# An antibody interface with the sporulation protein YqfC

The starting design is an antibody Fv modelled against the strands and adjoining loops of the sporulation protein YqfC from Symbiobacteriaceae. All structures and binding outcomes described here come from computation, not measurement.

Target sequence: MQQRRRSLGERLVSLLELPGDAVLDVPRAVLIGSMELVVENHRGLLEYRPERVVLRLPDGTMTVDGADLRIGFLSPEQVVIRGRIDGLRQAPAEGGGA

Starting design: VH: QVQLQESGPGLVKPSETLSLTCTVSGFSVSEGLSHWVRQAPGKGLEWLGVISYSGWTNYNTPFTSRLTISVDTSKNQFSLKLSSVTAADTAVYYCAREEYESFEHWGQGTLVTVSS VL: EIVLTQSPDFQSVTPKEKVTITCRASQSVGDNLHWYQQKPDQSPKLLIKHATELESGIPSRFSGSGSGTDFTLTINSLEAEDAATYYCQQGSSFPLTFGQGTKLEIK

Predicted complex (target, then binder):
């Protein structure tokens, strides 16, 4: 059973109080201890190695550095990364105009 | 209920390309990771590769030059192409779904024979 | 590449006896070691995940233990339906690998 599964009704109430595009397009990252990271609203997996996981975000990338990193669960809405997590960093989208 | 079903030609000539499709039902192919595993007659299980819904792949070392795994989220399918096959590629091919780090769901398997 | 070595390769067993199958990894896989059962002409079926966690629907006579490099699958009271080949599999690093298999037959 995943701790991140919430009723749709509870999520809809939250979304109605915020701009829908901002909430729906904003990634959320929750670090549970030092061994589990949950990232919501990501845009896919770019790199996956024991020492590094890189996720595409709506406006850039997120890099997770660590050891023994493993994807515990993956969907368009959520990714769970397990292992020793040493750091997270975000970078803006690269490119000429972005 | 989650189901995976392999489909494709059961007979392939040497030097040609083996092509299989796995159709997933009960869950979206966008959830979890999609794997191909094979088993030569009378032999053990051999992992071939994995694909995520966003197209990230990893292939077992002997297959990196011959194997392509692809995904079509709109059809809820993922596919395998293995080029330049020989008799050594004769095997039962399984698709499998990794949800929580293990292979929780497997297709029934399809035998592909490489024969001149 | 992480090599998983199972022992024994083959075992002929009397019903109701305890069966122990081992899996040794060439380097640590933590708890990312899983056990599958494959009956003739069937696909593999997950029994134990993460070394010790019994998969839903699997009889409690199956159990797993170990961490790191040394793992054990135990069938506490063998039933005739348990005649099969058993595989361990590591998910710790790519390429993912399986043990060579342990075939159990009923006497």
């Amino acid at each position: 059973m995943q701790q991140r599964r919430r009723s749709l009704g509870e999520r809809l109430v939250s979304l109605l109080e915020l701009p829908g595009d901002a909430v729906l397009d904003v990634p959320r990252a929750v670090l549970i201890g030092s061994m589990e990271l949950v990232v919501e609203n990501h845009r896919g997996l770019l790199e996956y190695r024991p020492e590094r996981v890189v996720l595409r975000l709506p406006d850039g990338t997120m890099t997770v550095d660590g050891a023994d990193l493993r994807i515990g669960f993956l969907s368009p809405e959520q990714v769970v990364i397990r292992g020793r997590i040493d750091g997270l960093r975000q970078a803006p989208a690269e490119g000429g105009g972005a | 209920q989650v189901q995976l079903q392999e489909s494709g030609p059961g007979l392939v000539k040497p030097s040609e390309t083996l092509s299989l499709t796995c159709t997933v039902s009960g869950f979206s192919v966008s959830e979890g990771l999609s794997h191909w595993v094979r088993q030569a007659p009378g032999k053990g299980l051999e992992w071939l590769g994995v694909i995520s819904y966003s197209g990230w792949t990893n292939y077992n070392t002997p297959f990196t030059s011959r194997l392509t795994i692809s995904v079509d989220t709109s059809k809820n399918q993922f596919s395998l192409k293995l080029s330049s096959v020989t008799a050594a590629d004769t095997a039962v091919y399984y698709c499998a779904r990794e949800e929580y780090e293990s292979f929780e769901h497997w297709g029934q398997g399809t035998l592909v024979t490489v024969s001149s | 590449e992480i090599v998983l070595t199972q022992s024994p390769d083959f075992q002929s067993v009397t019903p109701k006896e305890k069966v122990t199958i081992t899996c040794r990894a060439s380097q640590s896989v933590g708890d990312n070691l899983h056990w599958y059962q494959q009956k003739p002409d069937q696909s593999p079926k997950l029994l134990i995940k993460h070394a010790t966690e019994l998969e839903s629907g699997i009889p409690s006579r199956f159990s797993g233990s170990g961490s790191g490099t040394d793992f054990t699958l135990t069938i506490n009271s063998l039933e005739a339906e348990d005649a099969a080949t058993y595989y361990c599999q590591q998910g710790s690093s790519f390429p993912l690998t399986f043990g060579q298999g342990t075939k159990l037959e009923i006497k």

Antibody residues carry the prefix H: or L: for the heavy or light chain and are numbered sequentially along each; target residues have no prefix. Each variant is compared with its parent, the best design up to that point.

The target strand from Arg70 to Ser75 runs through the site. Arg70 forms a salt bridge with H:Glu98 and a hydrogen bond with the backbone of L:Gly91, while H:Glu101 lies against Arg70 and Gly72 and pairs with Arg82. Further along, H:Tyr100 rests on Phe73, H:Gly32 makes a backbone hydrogen bond with Leu74, and H:Ser30 and H:Tyr53 meet Pro76. On a second patch, H:Ser54, H:Trp56 and L:Phe94 together cover Gly44, Leu45 and Tyr48.

## The heavy-chain loops

Mutating H:Glu98 to Gln in CDR-H3 leaves predicted affinity essentially unchanged, and the parent is retained. The neutral amide gives up the salt bridge to Arg70 and only grazes Ile71, while H:Ser54 loses contact with Gly44. This particular bridge seems to contribute little on balance.

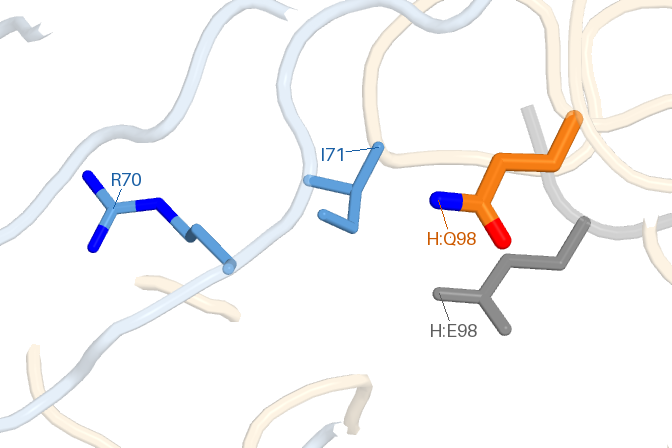
H:Glu98 to Gln beside Arg70 and Ile71, with the old side chain gray, the new one orange and target residues blue. Here and below, any dashes link polar atoms that lie close in one sampled model; a bond that most other predictions lack is treated as absent in the text.

Changing H:Trp56 to Tyr in CDR-H2 is predicted to diminish binding sharply. Tryptophan spans Leu45 and Tyr48, and the variant cannot be placed reliably on the target. A smaller, more polar ring may cover this hydrophobic patch inadequately.

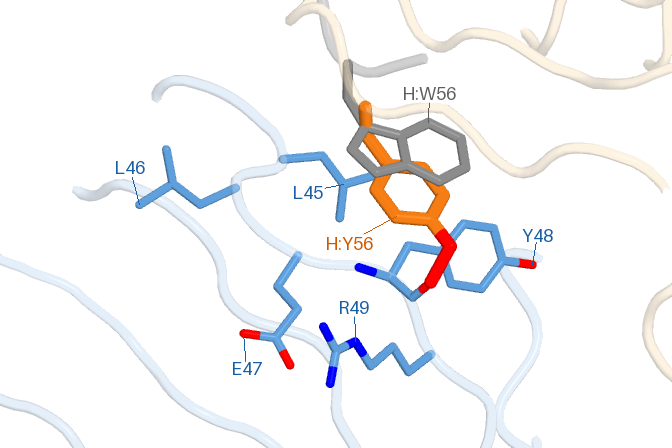
H:Trp56 to Tyr, with the target segment from Leu45 to Arg49.

In the same loop, H:Ser54 to Gly gives a poorer predicted binder. Serine touches Gly44 and hydrogen bonds to the Leu45 backbone. Glycine has no hydroxyl and may loosen the loop, although the variant yields no dependable pose in which to check this.

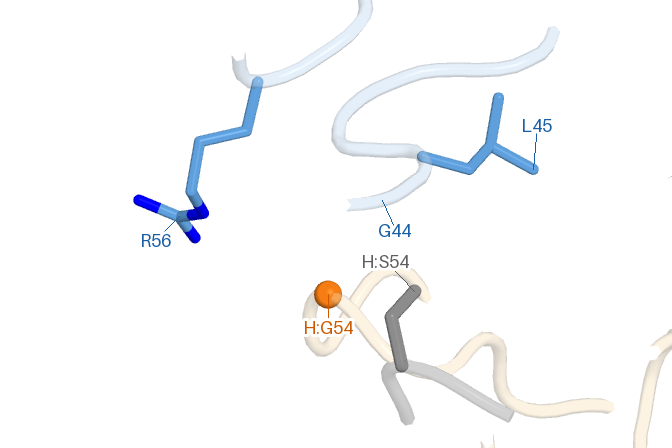
H:Ser54 to Gly, shown with Gly44, Leu45 and Arg56.

When H:Leu33 to Asp in CDR-H1 is combined with H:Tyr100 to Phe in CDR-H3, predicted affinity decreases steeply. In the parent, the leucine brushes Leu74 and the tyrosine lies on Phe73; the variant's placement is uncertain. A charge near hydrophobic Leu74 could be costly, but its effect cannot be separated from the loss of the tyrosine hydroxyl.

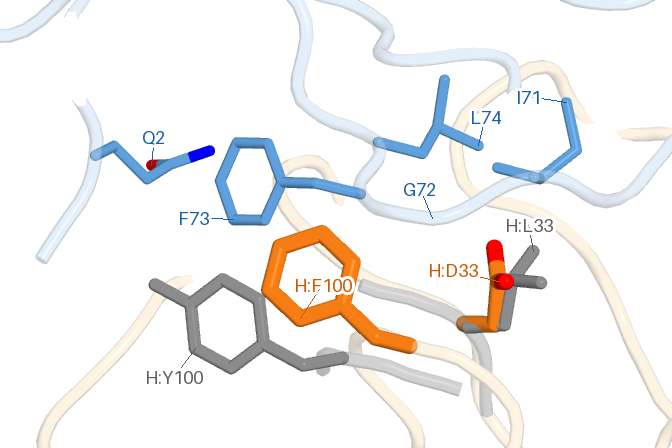
H:Leu33 to Asp and H:Tyr100 to Phe, laid onto the parent's pose beside Ile71, Gly72, Phe73 and Leu74.

## The CDR1 loops at either end of the strand

The mutation L:Asn32 to Asp in CDR-L1 is predicted to boost binding, and this variant becomes the parent. Asparagine scarcely reaches Arg70, whereas aspartate sits against it and forms a salt bridge. The backbone of H:Glu101 also gains a hydrogen bond to Arg70. Because the two side chains are nearly the same size, the complementary charge is the likely cause.

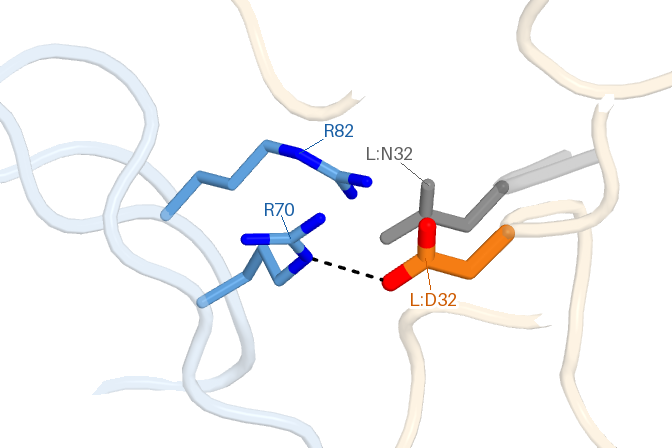
L:Asn32 to Asp, shown with Arg70 and Arg82.

With H:Glu31 to Thr in CDR-H1, predicted affinity increases, and the mutation is carried forward. Glutamate holds a negative charge close to the target's Glu77. The short, neutral threonine settles against Ser75 instead, probably relieving that repulsion.

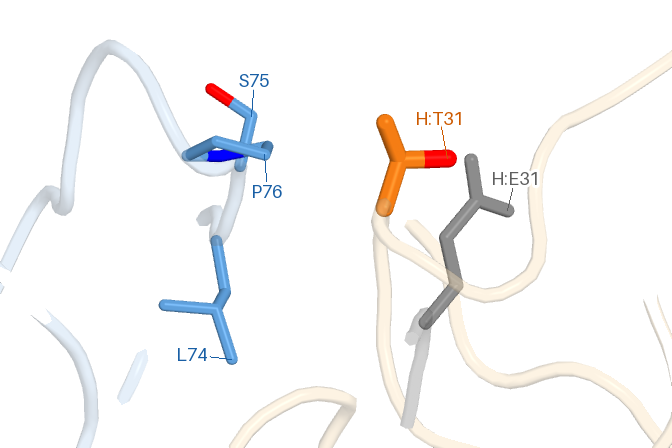
H:Glu31 to Thr beside Leu74, Ser75 and Pro76.

The neighbouring mutation H:Ser30 to Phe makes a poorer predicted binder. Both side chains contact the loop residue Pro76, so the ring finds no new partner. Elsewhere, H:Tyr53 loses Leu74, while L:Glu53 gains a salt bridge to Arg5. The added bulk may disturb nearby packing.

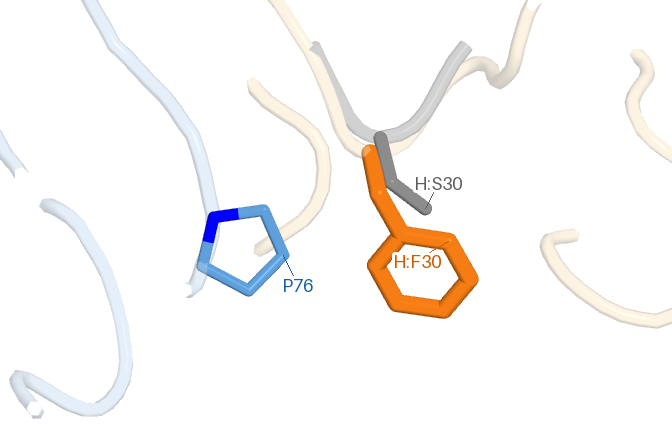
H:Ser30 to Phe next to Pro76.

## Around Leu45 and Pro50

Pairing H:Ser52 to Glu in CDR-H2 with H:Glu99 to Tyr in CDR-H3 makes no appreciable difference to predicted binding, so the parent stays. H:Glu52 keeps serine's contact with Leu45, hydrogen bonds to its backbone and reaches Leu74. H:Tyr99 turns a marginal contact with Phe73 into a full one. However, H:Ser54 loses its hold on Gly44 and Leu45, and H:Trp56 loses Leu46, so gains and losses may cancel.

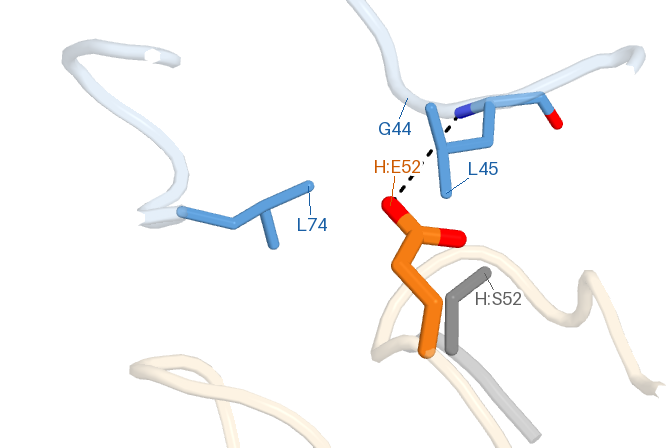
H:Ser52 to Glu, shown with Gly44, Leu45 and Leu74.

Changing L:Ser93 to Tyr in CDR-L3 decreases predicted affinity. Serine only skims the loop residue Pro50, while tyrosine lies against it and hydrogen bonds to Asp68. These added contacts do not explain the result.

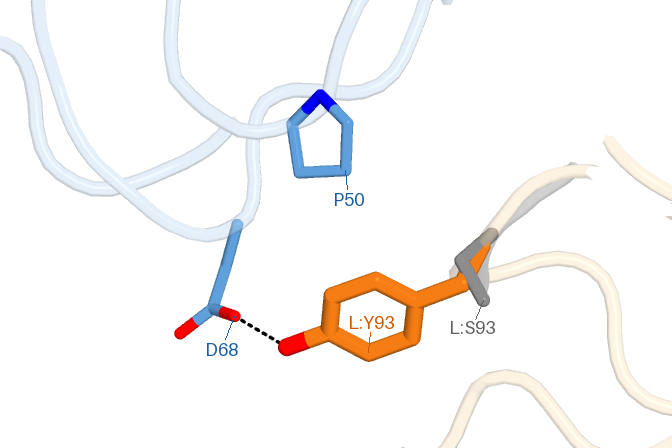
L:Ser93 to Tyr beside Pro50 and Asp68.

A variant combining H:Ser34 to Trp in CDR-H1 with H:Ser52 to Glu is a better predicted binder, and both mutations pass into the parent. H:Glu52 again contacts Leu45 and Leu74, and H:Ser54 again gives up its packing and hydrogen bond. Neither serine nor tryptophan at H:34 touches the target consistently, yet H:Thr31 now meets Phe73 and H:Leu33 meets Ile71. The tryptophan may reshape CDR-H1 from within the antibody, but neither mutation is tested alone, so the gain belongs to the pair.

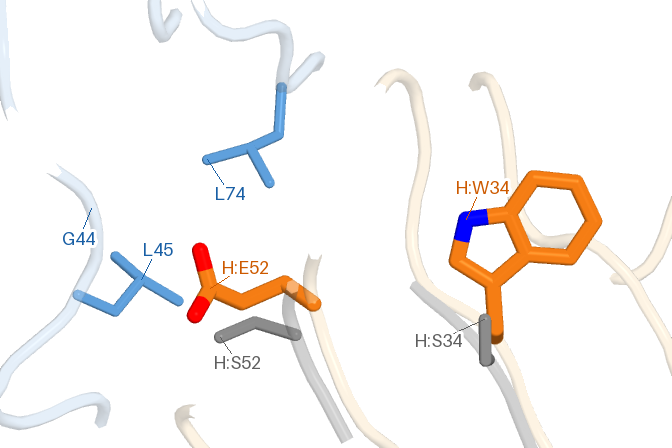
H:Ser34 to Trp and H:Ser52 to Glu, with Gly44, Leu45 and Leu74.

## Phe73 and the Gly44 loop

Together, H:Thr31 to Arg and H:Glu99 to Tyr are predicted to diminish binding. Arginine keeps threonine's contacts with Phe73 and Ser75 and adds a salt bridge to Glu77. H:Tyr99 rests on Phe73, and H:Tyr100 gains contacts with Gly72 and Val80. Against this, H:Glu101 loses Gly72 and its backbone hydrogen bond to Arg70, and L:Asp32 no longer packs against Arg70. The losses at that end of the strand may outweigh the gains, though neither mutation can be singled out.

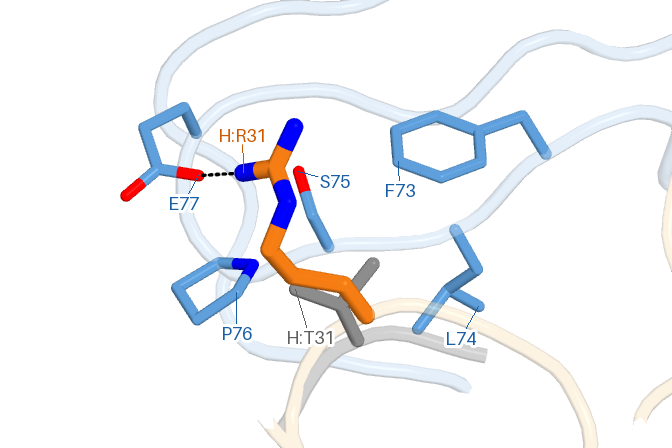
H:Thr31 to Arg, with the target segment from Phe73 to Glu77.

Predicted affinity decreases when H:Tyr100 is mutated to Glu. The aromatic contact with Phe73 disappears, and the new glutamate takes over the Gly72 contact and Arg82 salt bridge from H:Glu101, which also loses its backbone bond to Arg70. The variant appears to sacrifice ring packing for interactions the parent already has.

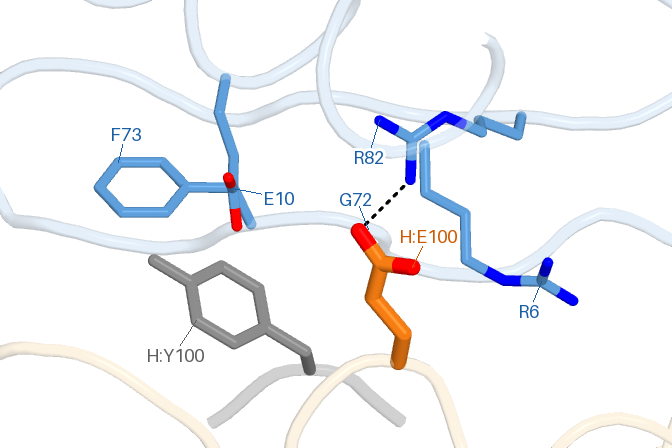
H:Tyr100 to Glu, shown with Arg6, Glu10, Gly72, Phe73 and Arg82.

In CDR-H2, H:Ser54 to Trp produces a much poorer predicted binder. In this parent, serine makes only glancing contact with Arg43, Gly44 and Leu45, and no reliable pose emerges for the variant. Taken with the glycine result, this suggests a position that benefits from a small side chain but has no room for an indole.

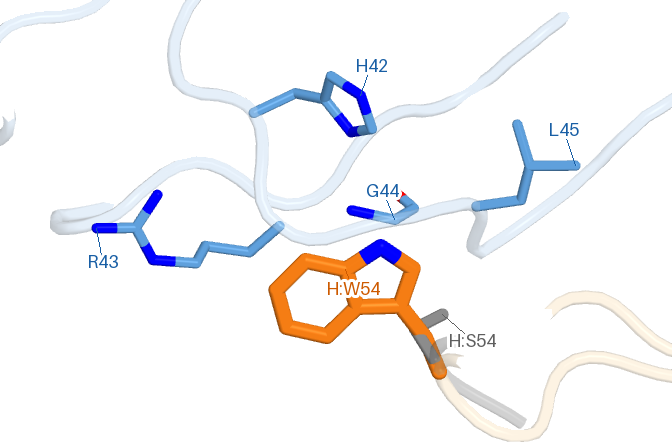
H:Ser54 to Trp, laid onto the parent's pose beside the loop from His42 to Leu45.

## The charged residues Arg70, Arg82 and Glu77

Mutating L:Gly91 to Phe in CDR-L3 is predicted to diminish binding. The backbone hydrogen bond to Arg70 survives and the ring now lies against that arginine, but L:Asp32 loses its own packing there. Phenylalanine may crowd a more suitable, charged partner.

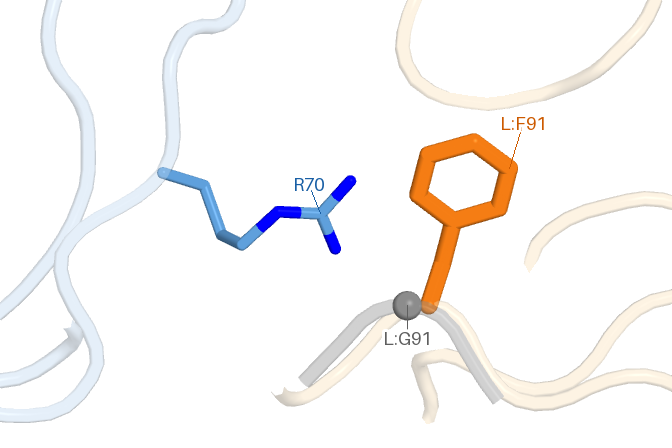
L:Gly91 to Phe next to Arg70.

The variant carrying H:Tyr100 to Asp is a poorer predicted binder. Aspartate trades the Phe73 contact for a salt bridge to Arg82. Arg70 gains bridges to H:Glu101 and L:Asp31 but loses the one to H:Glu98, along with its hydrogen bonds to the H:Glu101 and L:Gly91 backbones. Both acidic replacements thus suggest that pairing with Arg82 does not compensate for losing the ring and rearranging its neighbours.

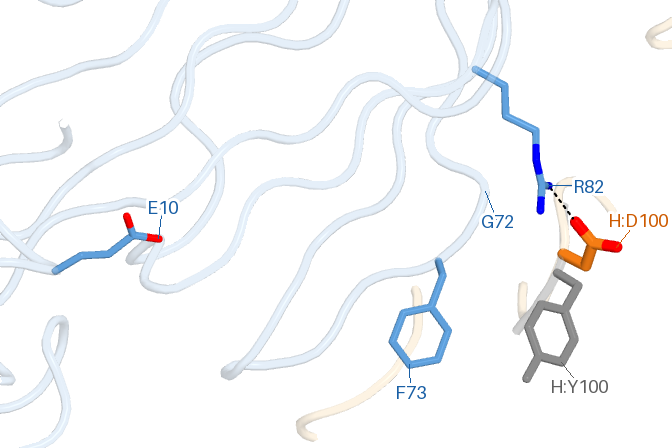
H:Tyr100 to Asp, shown with Glu10, Gly72, Phe73 and Arg82.

On reverting H:Thr31 to Glu, predicted affinity decreases greatly. Glutamate keeps the Ser75 contact but loses Phe73 and again places a negative charge near Glu77. H:Tyr53 also loses His42 and L:Asp32 its packing on Arg70, although H:Glu52 gains a hydrogen bond to the Leu45 backbone. The exchange favors threonine in both directions, which supports repulsion as an explanation.

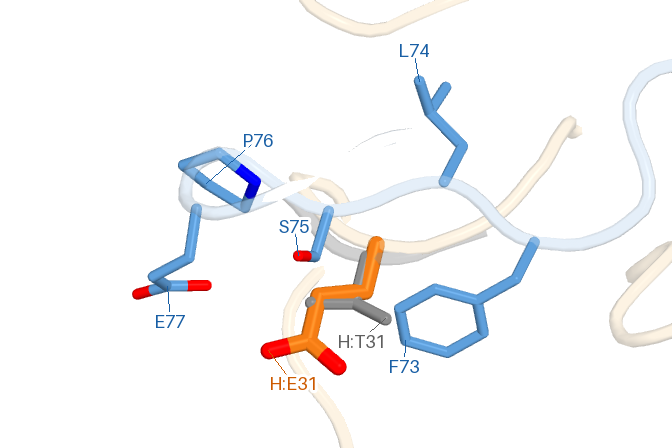
H:Thr31 to Glu, with the target segment from Phe73 to Glu77.

## The interface as a whole

The best design carries L:Asn32 to Asp, H:Glu31 to Thr, H:Ser34 to Trp and H:Ser52 to Glu. It is a far better predicted binder than the starting design, and its interface is modelled with confidence.

Final design: VH: QVQLQESGPGLVKPSETLSLTCTVSGFSVSTGLWHWVRQAPGKGLEWLGVIEYSGWTNYNTPFTSRLTISVDTSKNQFSLKLSSVTAADTAVYYCAREEYESFEHWGQGTLVTVSS VL: EIVLTQSPDFQSVTPKEKVTITCRASQSVGDDLHWYQQKPDQSPKLLIKHATELESGIPSRFSGSGSGTDFTLTINSLEAEDAATYYCQQGSSFPLTFGQGTKLEIK

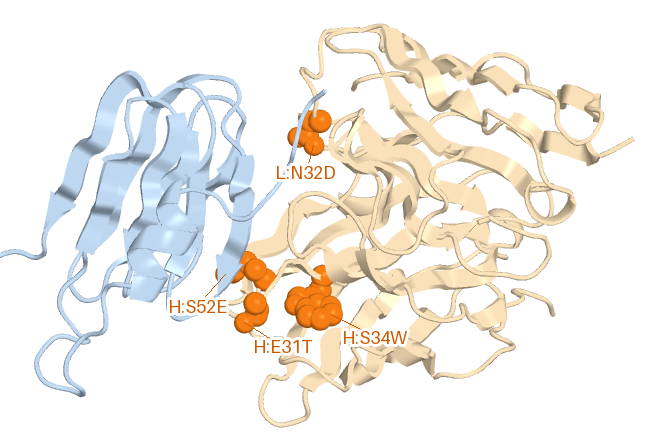
The final complex, with the target pale blue, the antibody pale orange and the side chains that differ from the start as orange spheres.

The predictions favor a binder that follows the changing chemistry of the strand from Arg70 to Ser75. At the basic end, they favor aspartate at L:32 and an unobtrusive glycine at L:91, with H:Glu101 engaging both Arg70 and Arg82; the charge at H:98 appears dispensable in the starting design. In the middle, tyrosine at H:100 suits Phe73 better than either acid does. Near Ser75 and Glu77, the preferred residue at H:31 is a small, neutral threonine, beside the backbone hydrogen bond from H:Gly32 to Leu74.

On the patch around Leu45 and Tyr48, the predictions favor the broad ring of tryptophan at H:56 and serine at H:54, with H:Glu52 and H:Trp34 supported only as a pair. They argue against a negative charge near Glu77 and against large aromatic side chains at H:30, H:54, L:91 and L:93. An extra contact or salt bridge does not by itself improve predicted binding, particularly when it disturbs the packing and backbone hydrogen bonds around Arg70.